# Substitutions in a minibinder against an iron ABC transporter protein

Target, an iron ABC transporter ATP-binding protein from Cryobacterium: MTHSSTSSLATGRRLRAGLALSGATLALFALAGCAPAGDSGSTGTPSPSSSATGKPTATATATAEPTESATPSPAAEGTAVDKTCDSILTADDVYAINPNYSVDPDYAPTSDTAVTATTYNGVSCGWINQSSGEVIEVSLAMPNETLTNTLKDSALADGDIVPTYGTAPEVEGYFSKSASTAQVFTNGYWVAVASPGMAEPGDAERIVVSVLGNL

Starting minibinder, 65 residues: SKKEIENMLAARKFRKLLFMLRGEKDKKKQLEYIRQHEKLLKKLKGSKYEKKKKQYLKDMKRYRQ

Co-folded model of the target and the binder:
């Protein structure tokens, strides 16, 4: 499906950067309830009463702000994912994909999709190639409908539709060459696979199919 | 806002159209899908999807000859 865009430049990569700039601004402020941060100066607190400059509980010294008693405000968050990394890709799955990979004991999310998934109460997992040190990141989240549409819009803007990760509309796949990232949306799940070694949509296919089989 | 909701619905319809076009090899069916979505495609003029819209239409033209 790629054009023969043999022209000189990876213009798409620059567009991706520009889009990220614009999108981030809008997402941060819900102008219709106005600013999205906006719910108030006190981010995420459903306390309509306070633009007070104080702390929410205003208790000072003796207590080092045990402020988390506030009810979480998950309006933009996803449903918590209760899956573990070894259930997302089992050791047998990893071996079948590439025997050089094993769980990365020092893994922390690094790709944009992996970091984003954790902010939506999702899980992010890493496997490292013991020979090359290259990491495959797989993340899984269950964003709400609004977030899912935003993620699909971003996936399309940054990459392209991939019809072979599954059958639309039940499975919507996307791949970005510039981000080396596959994204798949199915049954409320958002699956992202990121690895710098993936150059084409087919490079992620076995990983994607294995993850989808374990959902 | 009402406009943001309309934009989200248009974006959703646009993505659905793109999947339909990518999965369809029959030129007559591709043209029918485009005709059925003319109002949607006009709504996307000047939007952040304008470039992607042009890219897909160019791809289909190249493939259909």
């Amino acid at each position: 499906m790629t054009h023969s865009s043999t022209s000189s430049l990876a213009t798409g990569r620059r567009l991706r950067a520009g889009l990220a700039l614009s999108g981030a601004t809008l997402a941060l402020f819900a102008l219709a309830g106005c600013a999205p941060a906006g719910d108030s100066g006190s981010t995420g607190t459903p306390s309509p009463s306070s633009s007070a400059t104080g702390k929410p509980t205003a208790t000072a010294t003796a207590t080092a702000e045990p402020t988390e008693s506030a009810t979480p405000s998950p309006a933009a968050e996803g449903t918590a994912v209760d899956k573990t990394c070894d259930s997302i890709l089992t050791a047998d799955d990893v071996y079948a994909i590439n025997p050089n990979y094993s769980v990365d004991p020092d893994y922390a999310p690094t790709s944009d999709t992996a970091v984003t998934a954790t902010t939506y109460n999702g899980v992010s997992c890493g496997w490292i190639n013991q020979s090359s040190g290259e990491v495959i990141e797989v993340s899984l989240a269950m964003p709400n409908e609004t977030l899912t549409n935003t993620l699909k819009d971003s996936a399309l803007a940054d990459g392209d539709i991939v019809p072979t990760y599954g059958t639309a509309p039940e499975v919507e796949g996307y791949f970005s060459k510039s981000a080396s990232t596959a994204q798949v949306f199915t049954n409320g799940y958002w699956v992202a696979v990121a690895s710098p070694g993936m150059a084409e949509p087919g490079d992620a296919e076995r990983i994607v199919v294995s993850v989808l089989g374990n959902l | 806002s009402k406009k943001e909701i309309e934009n989200m619905l248009a974006a959703r319809k646009f993505r659905k159209l793109l999947f339909m076009l990518r999965g369809e090899k029959d030129k007559k069916k591709q043209l029918e899908y485009i005709r059925q979505h003319e109002k949607l495609l006009k709504k996307l003029k000047g939007s952040k999807y304008e470039k992607k819209k042009k890219q897909y239409l160019k791809d289909m033209k190249r493939y259909r000859q």

The target site runs from a helix bearing Asp153 and Leu156, through a loop containing Asp160, Ile161 and Pro163, to a strand with Glu172 and Tyr174. The binder meets it with helices 1 and 3.

All structures and outcomes here are model predictions, untested by experiment. Each mutant is built from and compared with the reference, the best design so far.

## 1. S1I+F19A+Y56H

How does this mutant compare with the start?

Prediction: It ranks worse. In the reference, binder Phe19 rests against target Ile161, Ala168, Glu172 and Tyr174, and binder Tyr56 hydrogen-bonds to target Asp160. Binder Ser1 has no lasting partner. The mutant cannot be placed reliably. Lost aromatic packing is a plausible cause, but no substitution is isolated.

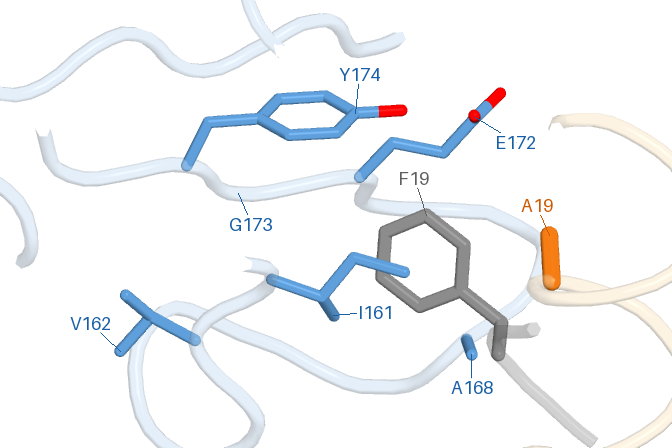
F19A, with the old side chain gray, the new one orange, and target residues including Ile161 and Tyr174 blue. The close-ups each come from a single predicted structure, whose polar contacts are dashed; the text counts only contacts that most of the models share.

## 2. Y56R

What does arginine do at this helix 3 position?

Prediction: Y56R is expected to hurt. Arginine could in principle replace the tyrosine's hydrogen bond to target Asp160 with a salt bridge, yet no dependable complex emerges. Complementary charge is apparently insufficient here.

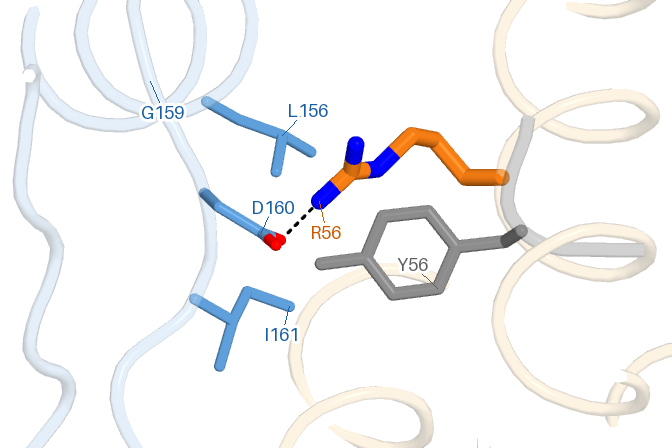
Y56R beside target Leu156, Asp160 and Ile161.

## 3. R22Y

How does tyrosine compare with arginine here on helix 1?

Prediction: R22Y scores far above the reference and replaces it. The side chain gives up a salt bridge to target Asp160, keeps Ile161 and adds Pro163. A flat ring probably suits this nonpolar part of the loop. The binder also shifts, and its Arg12 forms a salt bridge with target Asp153.

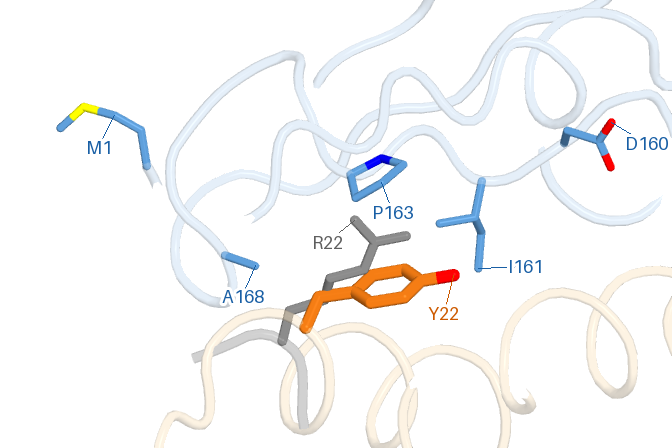
R22Y near target Asp160, Ile161 and Pro163.

## 4. Y22V+K51D+K52I

What follows from two branched side chains and an acid?

Prediction: The mutant ranks far worse. It has no reliable placement, and lacks both the binder Tyr22 ring and the Lys52 amine that hydrogen-bonds to the target backbone at Leu156 and Gly159. Binder Lys51 has no regular contact to lose. The individual costs cannot be separated.

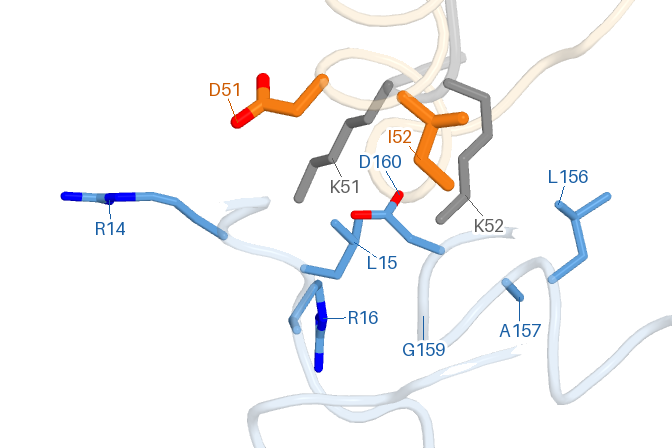
K51D+K52I overlaid on the reference pose, near target Arg16, Leu156 and Asp160.

## 5. R64V

Does valine near the binder's C-terminus matter?

Prediction: R64V is expected to help and is carried forward. Neither side chain steadily touches the target, so direct contacts do not explain the gain. Elsewhere, binder Arg15 meets target Tyr174, binder Met20 meets target Pro169, and binder Tyr56 hydrogen-bonds to target Asp160, suggesting an indirect effect.

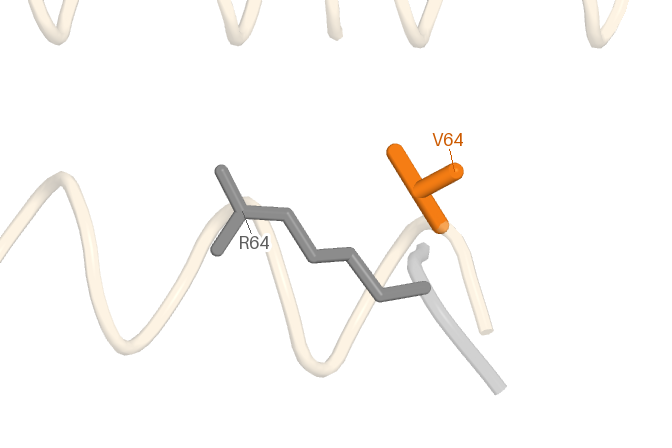
R64V, with the old binder overlaid on the new pose and no target residue close enough to draw.

## 6. Y22F+K52R+Y56I

What if two interface tyrosines and a lysine change together?

Prediction: The combination is predicted to be strongly deleterious. In a shifted pose, binder Phe22 retains target Ile161 and Pro163, while binder Arg52 keeps the backbone bonds and adds a salt bridge to target Asp160. Binder Ile56 loses the tyrosine's contacts with target Leu156, Asp160 and Ile161, one possible contributor.

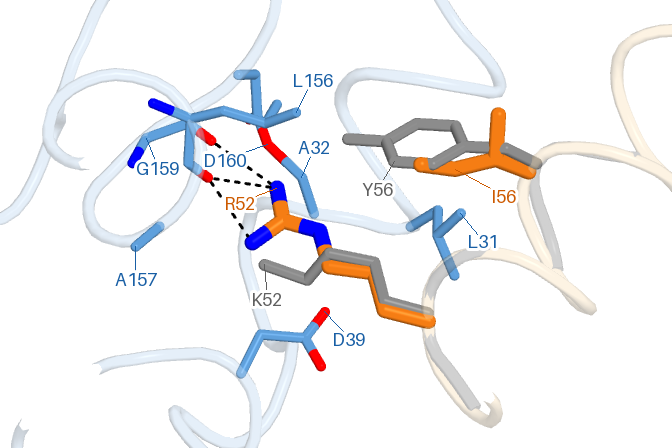
K52R+Y56I in the new pose, near target Ala32, Leu156 and Asp160.

## 7. K52V

What happens when this helix 3 lysine becomes valine?

Prediction: K52V is predicted to be neutral, and the reference stays. Valine still touches target Leu156 but cannot make the lysine's hydrogen bonds to the backbone. The binder shifts, bringing its Lys48 and Tyr49 against target Ala157 and Leu156 respectively, which may compensate.

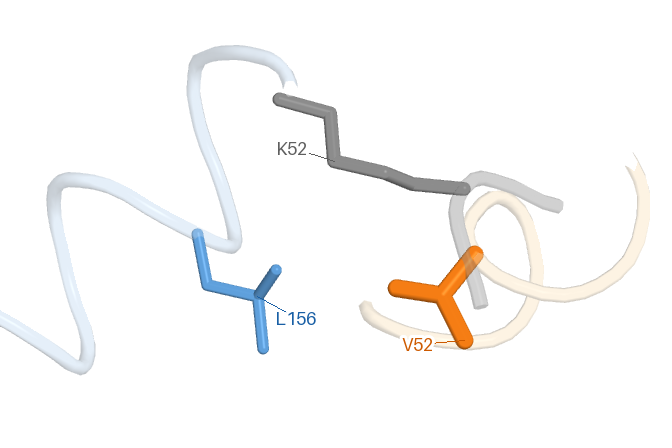
K52V in the new pose, beside target Leu156.

## 8. Y22N

How does a small amide fare at binder position 22?

Prediction: Y22N scores far below the reference. Asparagine still reaches target Ile161 and Pro163, but the pose moves and binder Arg12 loses its salt bridge to target Asp153. A small polar group probably covers the nonpolar patch less well than a ring.

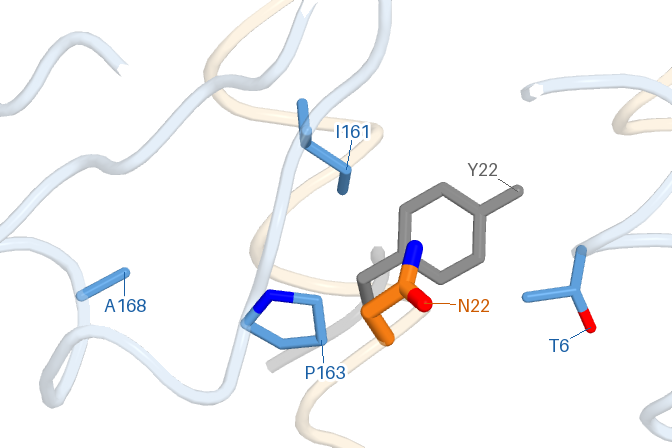
Y22N with target Ile161, Pro163 and Ala168.

## 9. R15N+K53N+R62P

What is the effect of removing three positive charges?

Prediction: This mutant is expected to hurt greatly. Binder Asn15 keeps target Leu156 but loses the arginine's salt bridge to Asp153 and its packing against Lys152 and Tyr174. Binder Lys53 and Arg62 only graze the target in the reference, though proline could also distort helix 3. The cause remains unresolved.

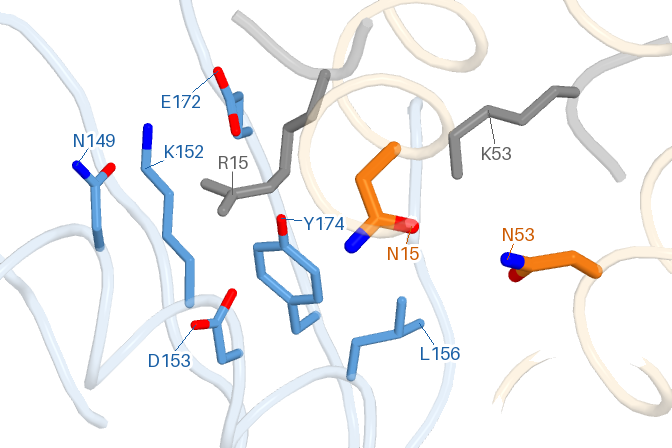
R15N+K53N near target Lys152, Asp153, Leu156 and Tyr174.

## 10. F19R+K52R+R62I

Where do two new arginines and an isoleucine leave the design?

Prediction: It ranks far worse. No credible binding arrangement is modelled. Binder Phe19 ordinarily nestles among target Ile161, Pro169 and Tyr174, where burying a charge would likely be costly, but the other substitutions may contribute.

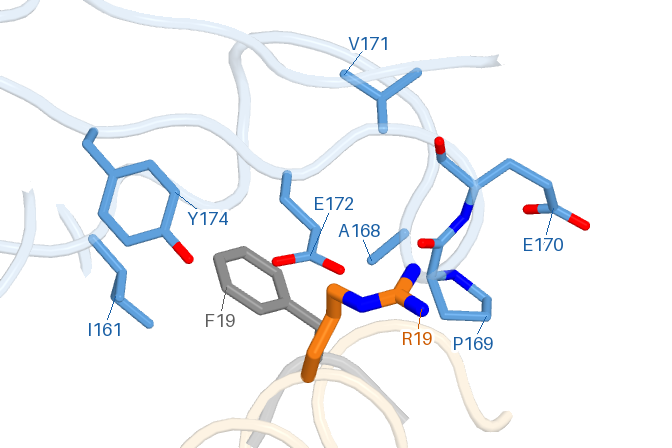
F19R overlaid on the reference pose, among target Ile161, Pro169, Glu172 and Tyr174.

## 11. Y22W

What does a larger ring do at binder position 22?

Prediction: Y22W scores below the reference. Tryptophan keeps target Ile161 and Pro163 and adds contacts with target Ser5 and Leu9 as the binder moves. These contacts do not explain the decline, although the bulkier ring may fit less comfortably.

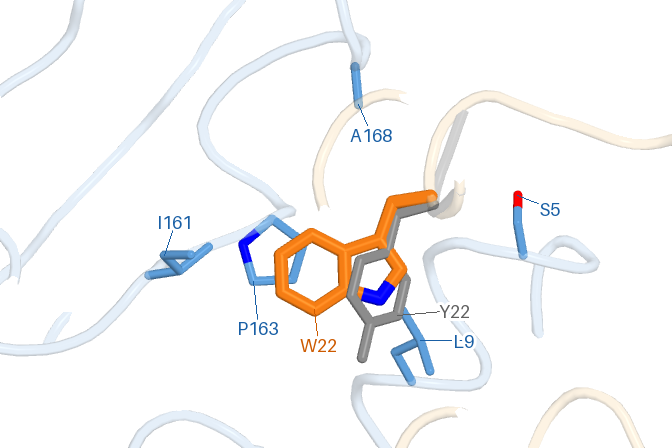
Y22W in the new pose, with target Ser5, Leu9, Ile161 and Pro163.

## 12. R12Y+F19Y+K52Y

How do three more tyrosines perform?

Prediction: Together they are predicted to be highly deleterious. The mutant's position on the target is uncertain. It lacks binder Arg12, a partner of target Asp153, and the amine of binder Lys52, and it adds a hydroxyl to the packed Phe19 ring. Any of these could matter.

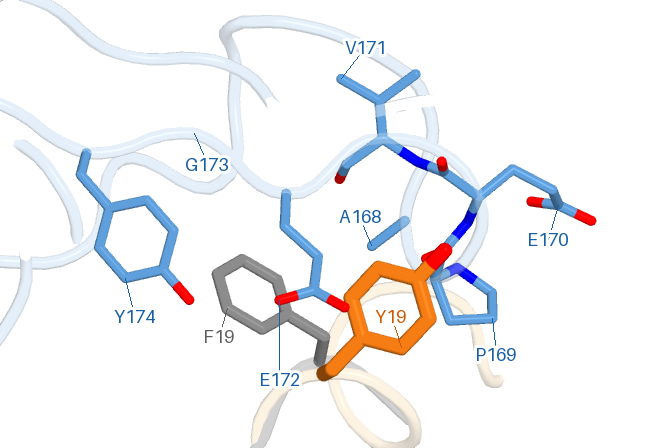
F19Y overlaid on the reference pose, near target Pro169, Glu172 and Tyr174.

## 13. Y56W

How does tryptophan compare with tyrosine on helix 3?

Prediction: Y56W ranks far worse. Tryptophan preserves packing with target Leu156 and a hydrogen bond to Asp160, but loses both the packing and the backbone hydrogen bond at Ile161. Its shape and donor position seem less suited to this loop.

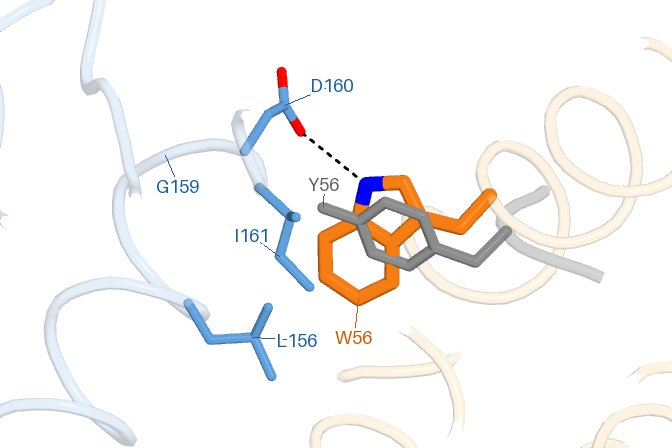
Y56W beside target Leu156, Asp160 and Ile161.

## 14. Y56L

What about leucine at the same position?

Prediction: Y56L scores far below the reference. The binder shifts and its Leu56 finds no steady partner, forfeiting the tyrosine's contacts with target Leu156, Asp160 and Ile161. In this sequence context, the shorter side chain apparently fails to reach them.

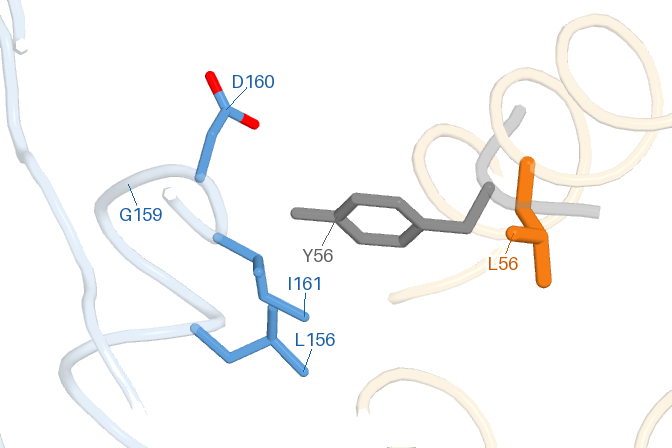
Y56L with target Leu156, Asp160 and Ile161.

## 15. Y22S

What does serine do at binder position 22?

Prediction: Y22S is expected to hurt badly. No trustworthy complex results. Serine offers little surface to target Ile161 and Pro163, which fits the inference drawn from asparagine.

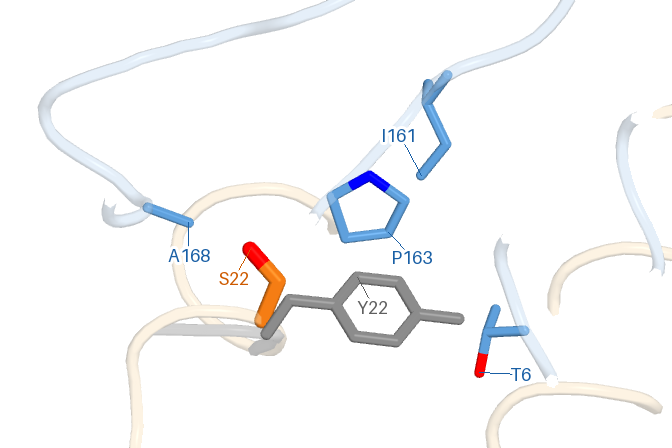
Y22S overlaid on the reference pose, near target Ile161 and Pro163.

## 16. L18V+Y56L+R62E

How do two smaller side chains and a charge reversal combine?

Prediction: The mutant is predicted to be beneficial and becomes the reference. Binder Val18 keeps the leucine's contact with target Ile161. In a shifted pose, binder Leu56 lies against target Leu156 and Ile161, without the tyrosine's hydrogen bonds. Binder Glu62 forms a salt bridge with target Arg16, whereas the arginine merely brushes target Leu9. Since Y56L alone ranks far worse, one or both companions probably help seat the leucine.

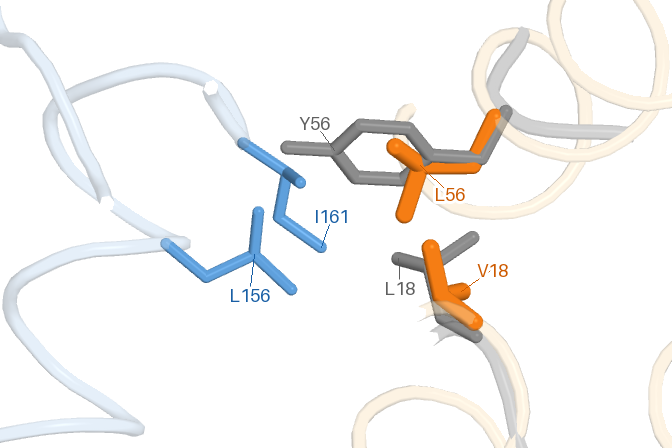
L18V+Y56L in the new pose, beside target Leu156 and Ile161.

## 17. K52Q

What happens with a neutral amide at binder position 52?

Prediction: K52Q ranks worse. Glutamine keeps the contacts with target Leu156 but loses the Gly159 backbone bond and the Asp160 salt bridge that lysine makes in this reference. The pose shifts, and binder Leu56 leaves target Leu156 and Ile161. Given the earlier neutral K52V, the value of lysine seems to depend on context.

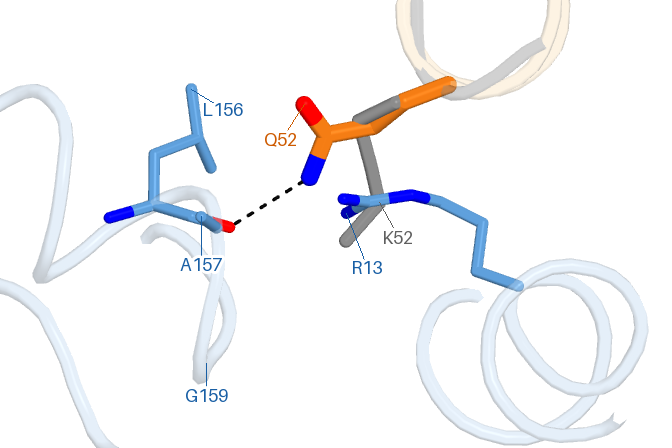
K52Q in the new pose, near target Leu156, Ala157 and Gly159.

## The best-ranked design

Mutant 16 carries L18V+R22Y+Y56L+R62E+R64V and ranks far better than the start, with a confidently predicted interface.

Its sequence: SKKEIENMLAARKFRKLVFMLYGEKDKKKQLEYIRQHEKLLKKLKGSKYEKKKKQLLKDMKEYVQ

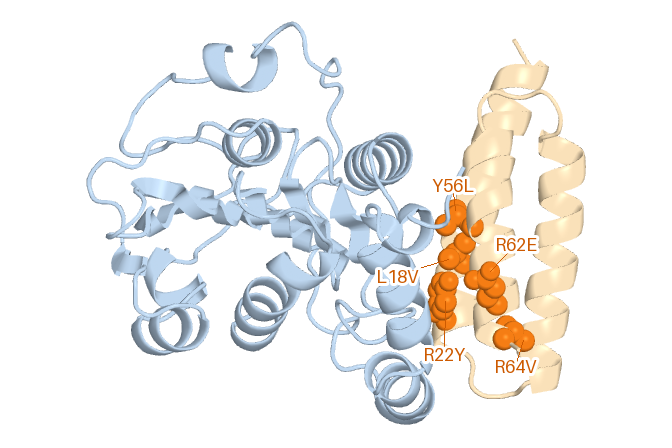
The final complex, with the target pale blue, the binder pale orange and side chains that differ from the start as orange spheres.

## What this target wants

On binder helix 1, the predictions favor Arg12 and Arg15 facing target Asp153, Phe19 among target Ile161, Pro169 and Tyr174, and nonpolar side chains at binder positions 18 and 20. That support comes from contacts and combined substitutions only. The evidence is more direct for binder Tyr22 against target Pro163: tryptophan ranks worse, and arginine, asparagine and serine far worse.

On helix 3, they favor Lys52 reaching the target backbone and Asp160, although valine is tolerated in one context. Binder position 56 suits tyrosine, or leucine when accompanied by Val18 and Glu62, the latter pairing with target Arg16. Binder Val64 is favored despite making no steady contact.

The predictions argue against small polar residues at binder position 22, arginine or tryptophan at 56, and introducing Leu56 on its own.